# Interface replacements in a nanobody against a PC4 domain protein

The target was the transcriptional coactivator p15 (PC4) C-terminal domain-containing protein from Haloferacales.

Target sequence: MEWTRNRSEEDLVEWTRADGYVTIRRRRRADGGWVVRLDRLYQAPEGSGYRRERVDDVESAERLVEAWKDEHGAAEEQSST

Starting nanobody, numbered sequentially rather than by an antibody scheme: QLQLQESGPGLVKPSETLSLTCTVSGGPVIGNDVYNGWIRQPPGKGLEWIGHIQDGGLTLYNPSLENRVTISVDTSKNQFSLKLSSVTAADTAVYYCARIYINDDSPYPTYYRGQGTLVTVSS

The two are predicted to dock like this:
Amino acid sequence: MEWTRNRSEEDLVEWTRADGYVTIRRRRRADGGWVVRLDRLYQAPEGSGYRRERVDDVESAERLVEAWKDEHGAAEEQSST
Amino acid sequence: QLQLQESGPGLVKPSETLSLTCTVSGGPVIGNDVYNGWIRQPPGKGLEWIGHIQDGGLTLYNPSLENRVTISVDTSKNQFSLKLSSVTAADTAVYYCARIYINDDSPYPTYYRGQGTLVTVSS
């Protein structure tokens, strides 16, 4: 399934999966580190499917983003509601 | 305590435009890390994402609908809106407005949804 880079700011980049149910963000923290976060949208808050990793540099954050696009690009991991 | 309320006609004729408004109370309609969006549920089917609008006016739409969908914000009325053009009977559904807030320090997003409004497409 395709991903759209729908937000691109200095300290925050976001990709949204074509069905609108999954986002991946990389965000720069105040301490200079980076957080990569995957969220499921428009679903009951259960904590399921949420991922969050801290890394030291933007290159590591970018590698996580690409890995997570590959891992979560297919609907078989979707909660139905 | 933030609340969402849908408003608009419950009956729309085929080929016309479905138009709904969501009024936000208890907080500003726009905000950092906020998505204001629309989902729908046709009778006997699952939820379908229509699209959302983020801060800065950034819109993103379901590819299956994108040629017919417009989502917009009116900050003076604290509302966001849906227009779906060229409707058919397949667009009959319960329509919900929804709002997502993502806080990096929370394990999952904060999710608000209106009570829903049935829109029937019929002659």

All structures and binding outcomes here were computed, not measured.

## Trial 1: Y35I

With Y35I, the binder ended up with far worse predicted binding than the starting design, which remained the current lead. In CDR1, Tyr35 had hydrogen-bonded to target Glu14 and Arg25 and rested against Leu41. Isoleucine cannot form those bonds, which may have mattered in this background, but the variant could not be placed reliably.

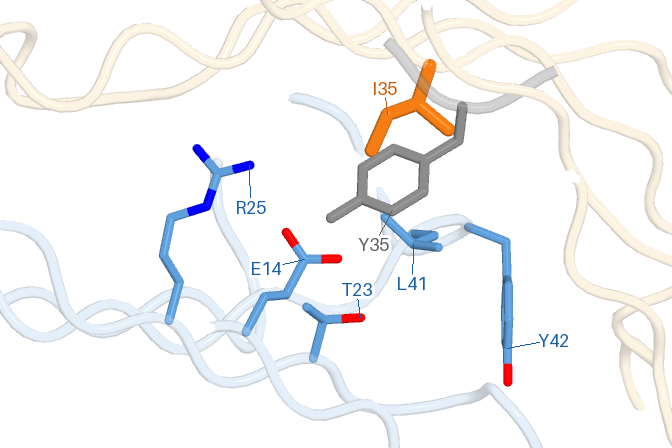
Y35I near target Glu14, Arg25 and Leu41, with the old side chain gray, the new one orange and target residues blue. Here and below, any dashes link polar atoms that lie close in one sampled model; the text follows the consensus of the predictions, so the two can differ.

## Trial 2: Y35K/I100E/Y108F

In the Y35K/I100E/Y108F variant, predicted recognition of the target was poorer, and the current lead stood. No dependable complex emerged. Binder Tyr35 lost its ring, and a charge replaced CDR3 Ile100 beside target Leu41 and Tyr42, a plausibly costly burial. CDR3 Tyr108 had only grazed the target.

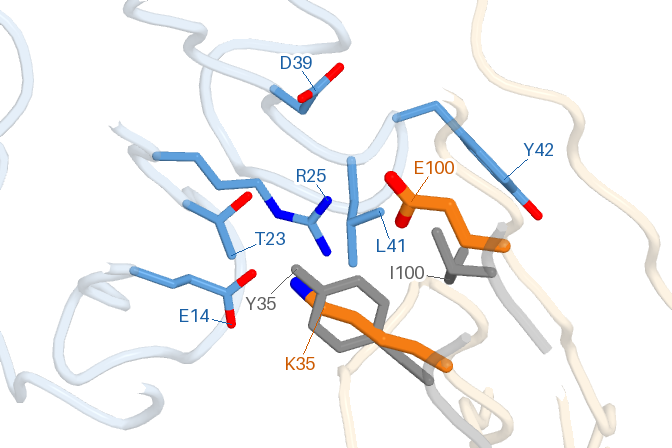
Y35K/I100E near target Glu14, Arg25, Leu41 and Tyr42.

## Trial 3: D33G/Q54L/Y108E

Within the binder, D33G/Q54L/Y108E decreased predicted affinity and was dropped. Glycine removed the CDR1 carboxylate that had paired with target Arg25 and Arg27, and leucine removed the CDR2 amide bonded to target Asn6 and Glu14. The binding mode was uncertain, and the new CDR3 charge may also have contributed.

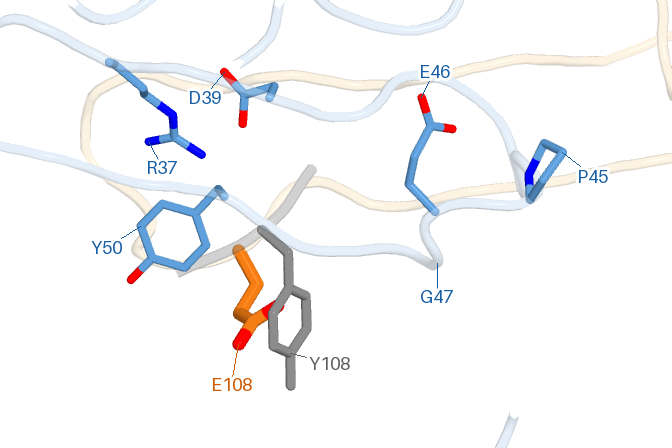
Y108E near target Arg37, Asp39 and Tyr50.

## Trial 4: Y35N/I100Y/S106G

Due to Y35N/I100Y/S106G, the modelled interaction was severely undermined, and the current lead was kept. Without a trustworthy structure, the causes stayed speculative. Binder Asn35 may have fallen short of target Glu14, Tyr100 may have crowded target Leu41 and Tyr42, and Gly106 may have loosened the backbone bonded to target Arg37.

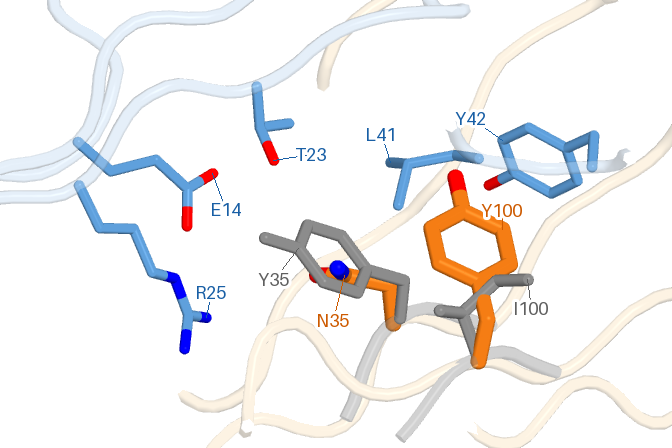
Y35N/I100Y laid onto the earlier design's pose, near target Glu14, Leu41 and Tyr42.

## Trial 5: I100R

When I100R was made, the binder was predicted to bind worse, so Ile100 stayed. The variant had no well-defined placement. Isoleucine had lain against target Leu41 and Tyr42, and this single replacement suggested that their nonpolar surface accommodated a long, charged side chain poorly.

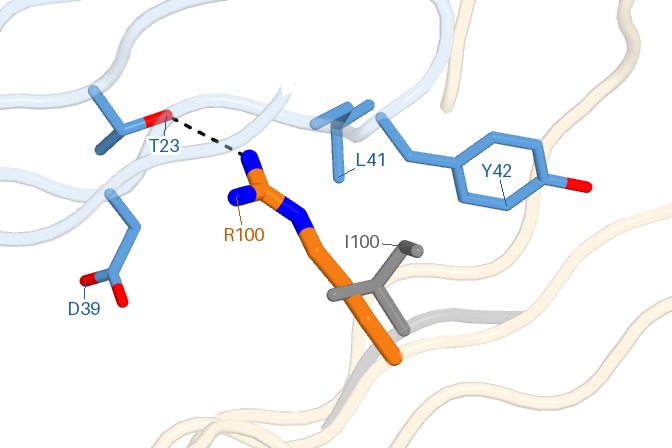
I100R near target Asp39, Leu41 and Tyr42.

## Trial 6: N32R/D104Q/Y111D

Next came N32R/D104Q/Y111D, which improved predicted binding and became the current lead. In CDR1, Asn32 had lacked a steady partner, whereas Arg32 formed a salt bridge with target Asp11, despite sitting near target Arg7 and Arg27. In CDR3, Gln104 stayed against target Arg27 without the former salt bridge. Binder Asp111 kept contact with target Tyr42 and hydrogen-bonded to the Gln43 backbone. The new polar contacts may have outweighed the losses, but no replacement was tested alone here.

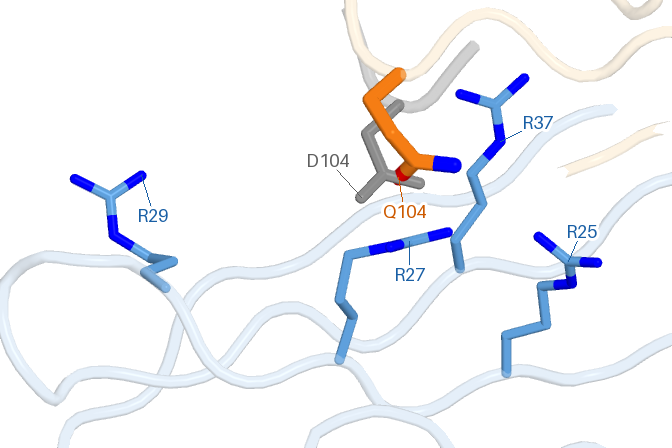
D104Q near target Arg25, Arg27, Arg29 and Arg37.

## Trial 7: Q54Y/L60F/I100A

As for Q54Y/L60F/I100A, predicted binding ended up far worse, and the set was discarded. In CDR2, Tyr54 lost glutamine's hydrogen bond to target Asn6, while Phe60 kept leucine's partners. Binder Ala100 still met target Leu41 and Tyr42, though with a smaller side chain. CDR1 salt bridges to target Asp11 and Arg27 also disappeared, suggesting a wider disturbance.

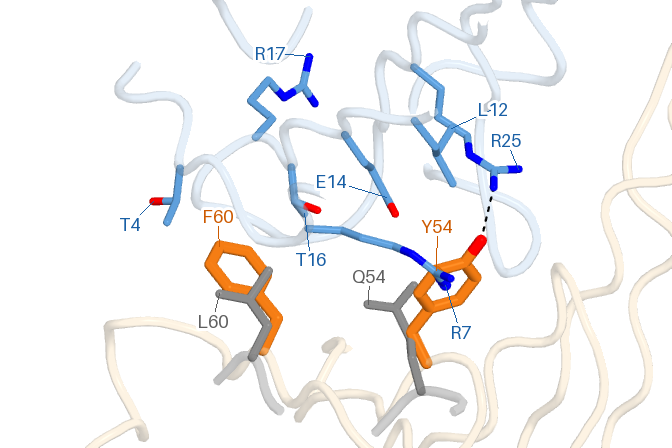
Q54Y/L60F near target Thr4, Arg7, Glu14 and Thr16.

## Trial 8: Y35I

In the Y35I variant, predicted recognition was better, and it became the current lead. Binder Ile35 only brushed target Glu14, Leu41 and Tyr42, giving up tyrosine's hydrogen bonds. However, binder Gln54 gained a bond to target Arg25, and framework Trp49 gained one to target Tyr42. The same replacement had been very harmful in trial 1, so its value depended on the replacements from trial 6.

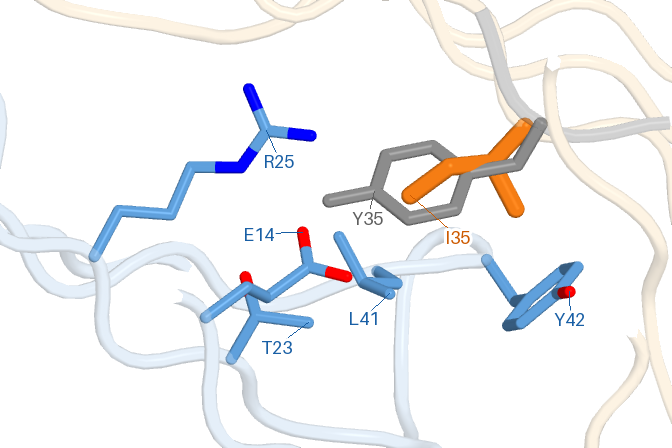
Y35I near target Glu14, Arg25, Leu41 and Tyr42.

## Trial 9: Q54I

Within the binder, Q54I sharply decreased predicted affinity and was not kept. Gln54 had hydrogen-bonded to target Arg7, Glu14 and Arg25, whereas isoleucine merely leaned on target Asn6 and Arg7. New backbone bonds from CDR1 apparently did not compensate in this background.

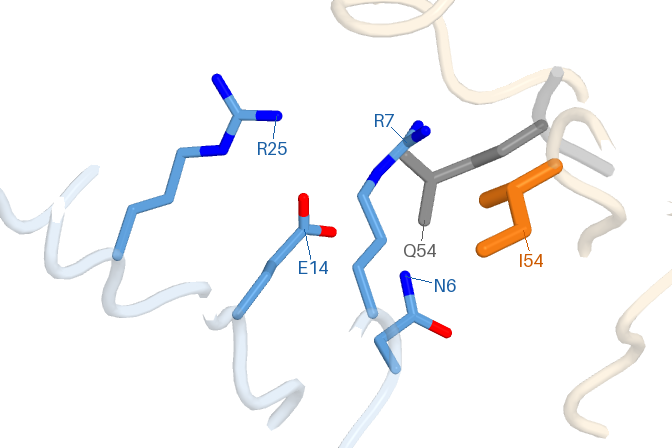
Q54I near target Asn6, Arg7, Glu14 and Arg25.

## Trial 10: I35N/Q54R/S106D

Due to I35N/Q54R/S106D, the computed interaction was greatly weakened, leaving the current lead in place. No reliable arrangement was found. Binder Arg54 may have been repelled by target Arg7 and Arg25, but its effect could not be separated from those of polar Asn35 and acidic Asp106 in the other binder loops.

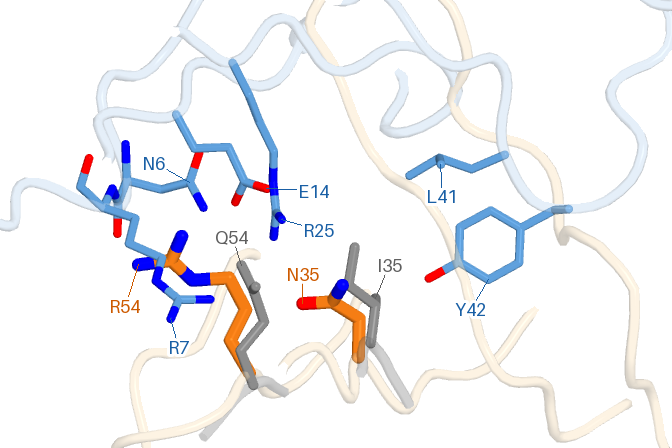
I35N/Q54R laid onto the earlier design's pose, near target Arg7, Glu14 and Arg25.

## Trial 11: Q54S/P107I/D111H

When Q54S/P107I/D111H was introduced, the binder was expected to bind far worse, and the current lead stood. The short binder Ser54 held no lasting contact, and His111 lost aspartate's hydrogen bond to the target Gln43 backbone. Binder Ile107 preserved contact with target Tyr50, so the lost polar bonds seemed the likelier cause.

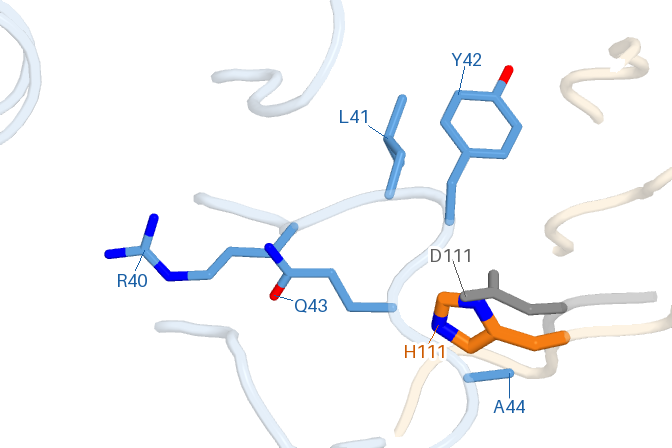
D111H near target Arg40, Leu41, Tyr42 and Gln43.

## Trial 12: L58G/N103D/Y108F

This trial introduced L58G/N103D/Y108F, which worsened predicted binding and was set aside. CDR2 Gly58 lost leucine's contact with target Arg7, and CDR3 Phe108 only skimmed target Tyr50, where tyrosine had sat closely. Binder Asp103 retained the backbone bond to target Arg37. Looser packing in two loops was a plausible explanation.

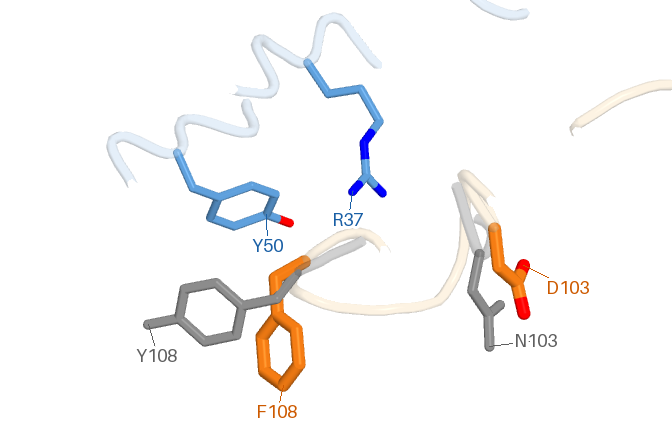
N103D/Y108F near target Arg37 and Tyr50.

## Trial 13: L60Y/A98Y/Q104E

With L60Y/A98Y/Q104E, predicted binding ended up far worse, and nothing was carried forward. The complex could not be modelled with confidence. Binder Ala98 had sat against target Tyr42, and Leu60 against target Thr4, Asn6 and Thr16, so tyrosines may have overfilled either site. Binder Glu104 also restored a negative charge where glutamine had met target Arg27.

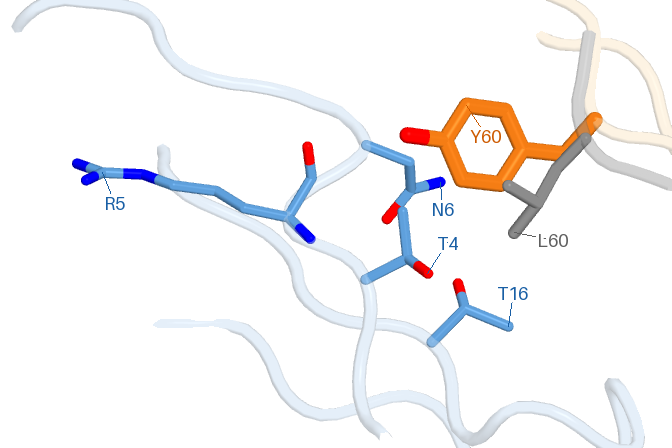
L60Y near target Thr4, Asn6 and Thr16.

## Trial 14: L60I/N103D/P107A

In the L60I/N103D/P107A variant, modelled recognition was poorer, and the current lead was retained. All three binder positions kept their partners: Ile60 met target Thr4, Asn6 and Thr16, Asp103 met target Arg37, and Ala107 met target Tyr50. Binder Gln54 traded a bond to target Arg25 for one to Asn6, but the contacts did not clearly explain the decline.

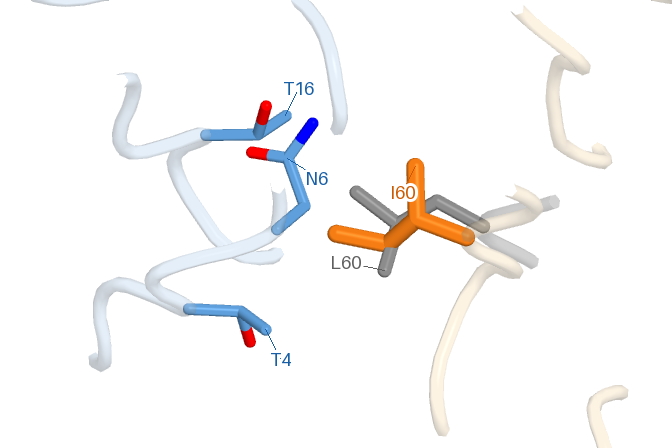
L60I near target Thr4, Asn6 and Thr16.

## Trial 15: I35Y/S106A/Y108A

Within the binder, I35Y/S106A/Y108A greatly decreased predicted affinity and was dropped. Tyr35 regained its bonds to target Glu14 and Arg25, but those that binder Trp49 and Gln54 had gained in trial 8 vanished. Binder Ala106 kept its backbone bond, while Ala108 no longer reached target Tyr50. Reversing trial 8 and removing the CDR3 ring may both have contributed.

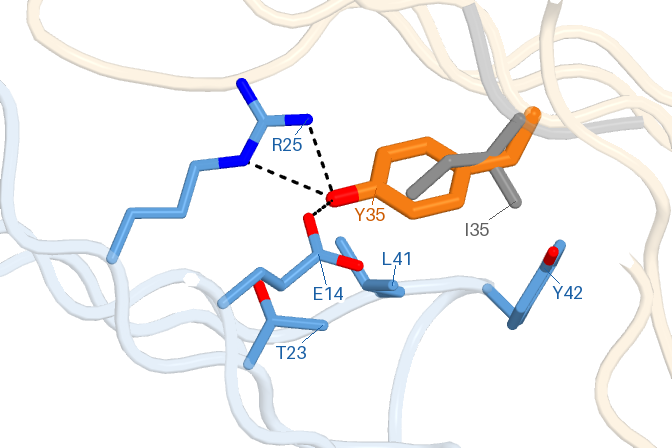
I35Y near target Glu14, Arg25 and Tyr42.

## Trial 16: Q54I/P107Q/Y108P

Due to Q54I/P107Q/Y108P, the predicted interaction was reinforced, and this variant became the current lead. Binder Ile54 again exchanged hydrogen bonds for contact with target Asn6 and Arg7. In CDR3, Gln107 made backbone hydrogen bonds to target Arg37 and Tyr50, Pro108 lay against that tyrosine, and Ser106 released its bond to that arginine.

Since Q54I alone had been very harmful on the same lead, the CDR3 pair accounted for the reversal. Proline lacks a backbone NH and restricts loop shape, so moving it by one position may have aligned CDR3 better with the target's strands.

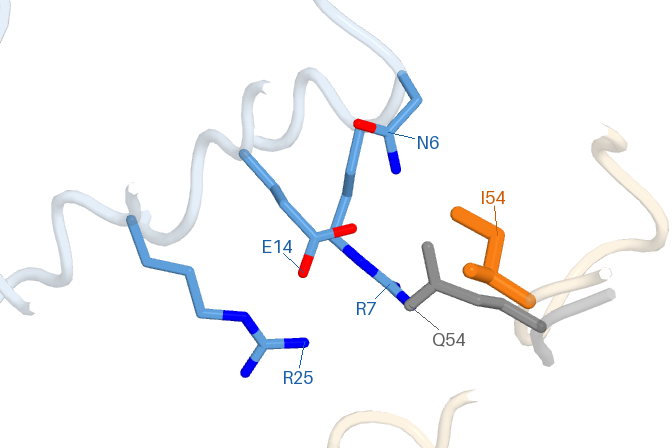
Q54I near target Asn6, Arg7, Glu14 and Arg25.

## Trial 17: Q104D

When Q104D was made, the binder was predicted to bind far worse, so Gln104 stayed. Aspartate kept glutamine's contacts and added a salt bridge with target Arg27. Elsewhere, binder Arg32 lost its backbone bond to target Arg25, and binder Ile54 left target Asn6. These shifts did not readily explain so large a drop, though desolvating a carboxylate next to binder Asp105 may have been costly.

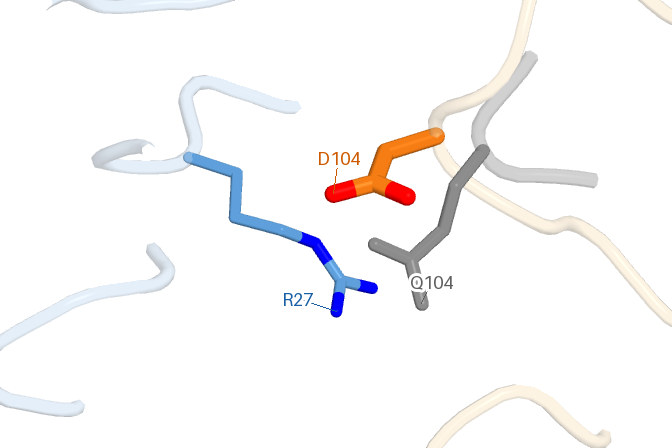
Q104D beside target Arg27.

## Trial 18: I54E/A98F/N103D

Next came I54E/A98F/N103D, which greatly worsened predicted binding and was not adopted. The binder's placement was unresolved. Its Glu54 may have been repelled by target Glu14, and its Phe98 may have crowded target Tyr42. Binder Asn103 had bonded to target Arg37 through the backbone, so aspartate offered no obvious gain.

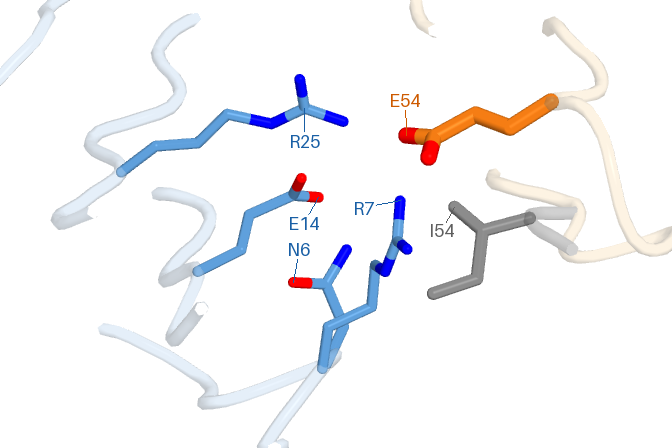
I54E near target Asn6, Arg7, Glu14 and Arg25.

## The resulting design

The best design came from trial 16 and carried N32R/Y35I/Q54I/D104Q/P107Q/Y108P/Y111D. It was predicted to bind far better than the start, with a confidently modelled interface.

Final sequence: QLQLQESGPGLVKPSETLSLTCTVSGGPVIGRDVINGWIRQPPGKGLEWIGHIIDGGLTLYNPSLENRVTISVDTSKNQFSLKLSSVTAADTAVYYCARIYINQDSQPPTDYRGQGTLVTVSS

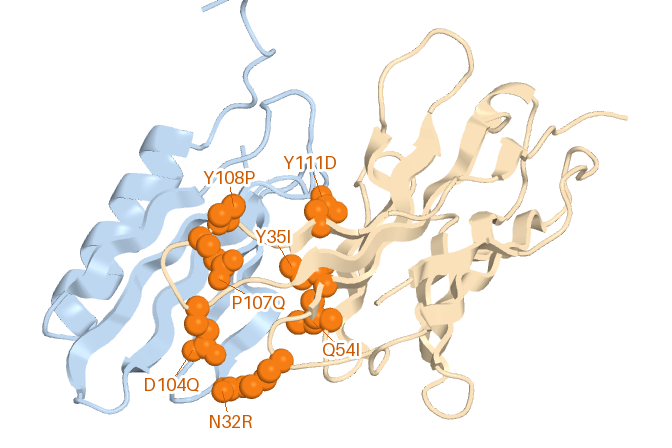
The whole final complex, with the target pale blue, the binder pale orange and side chains that differ from the start as orange spheres.

## What this target wants from a binder

The predictions favored enclosing target Tyr42 with binder Ile39, Trp49, His52, a small Ala98 and a nonpolar Ile100. Binder leucines at 58 and 60 covered the strand around target Asn6.

On the target's charged surface, the favored binder paired Arg32 with target Glu9 and Asp11, and Asp33 with target Arg25 and Arg27. Neutral glutamine nevertheless suited binder position 104 better than a salt-bridging aspartate. CDR3 did best with Gln107 and Pro108 together, backbone bonds to target Arg37, Tyr50 and Arg52, and its Asp111 bonded to the target backbone at Tyr42 and Gln43.

The predictions argued against charge at binder position 100. Aromatics at 60 or 98, charge at 54 and aspartate at 103 also fared poorly, though only tested in combinations. Isoleucines at 35 and 54 were favored only with supporting replacements elsewhere, so neither should be transferred to another design in isolation.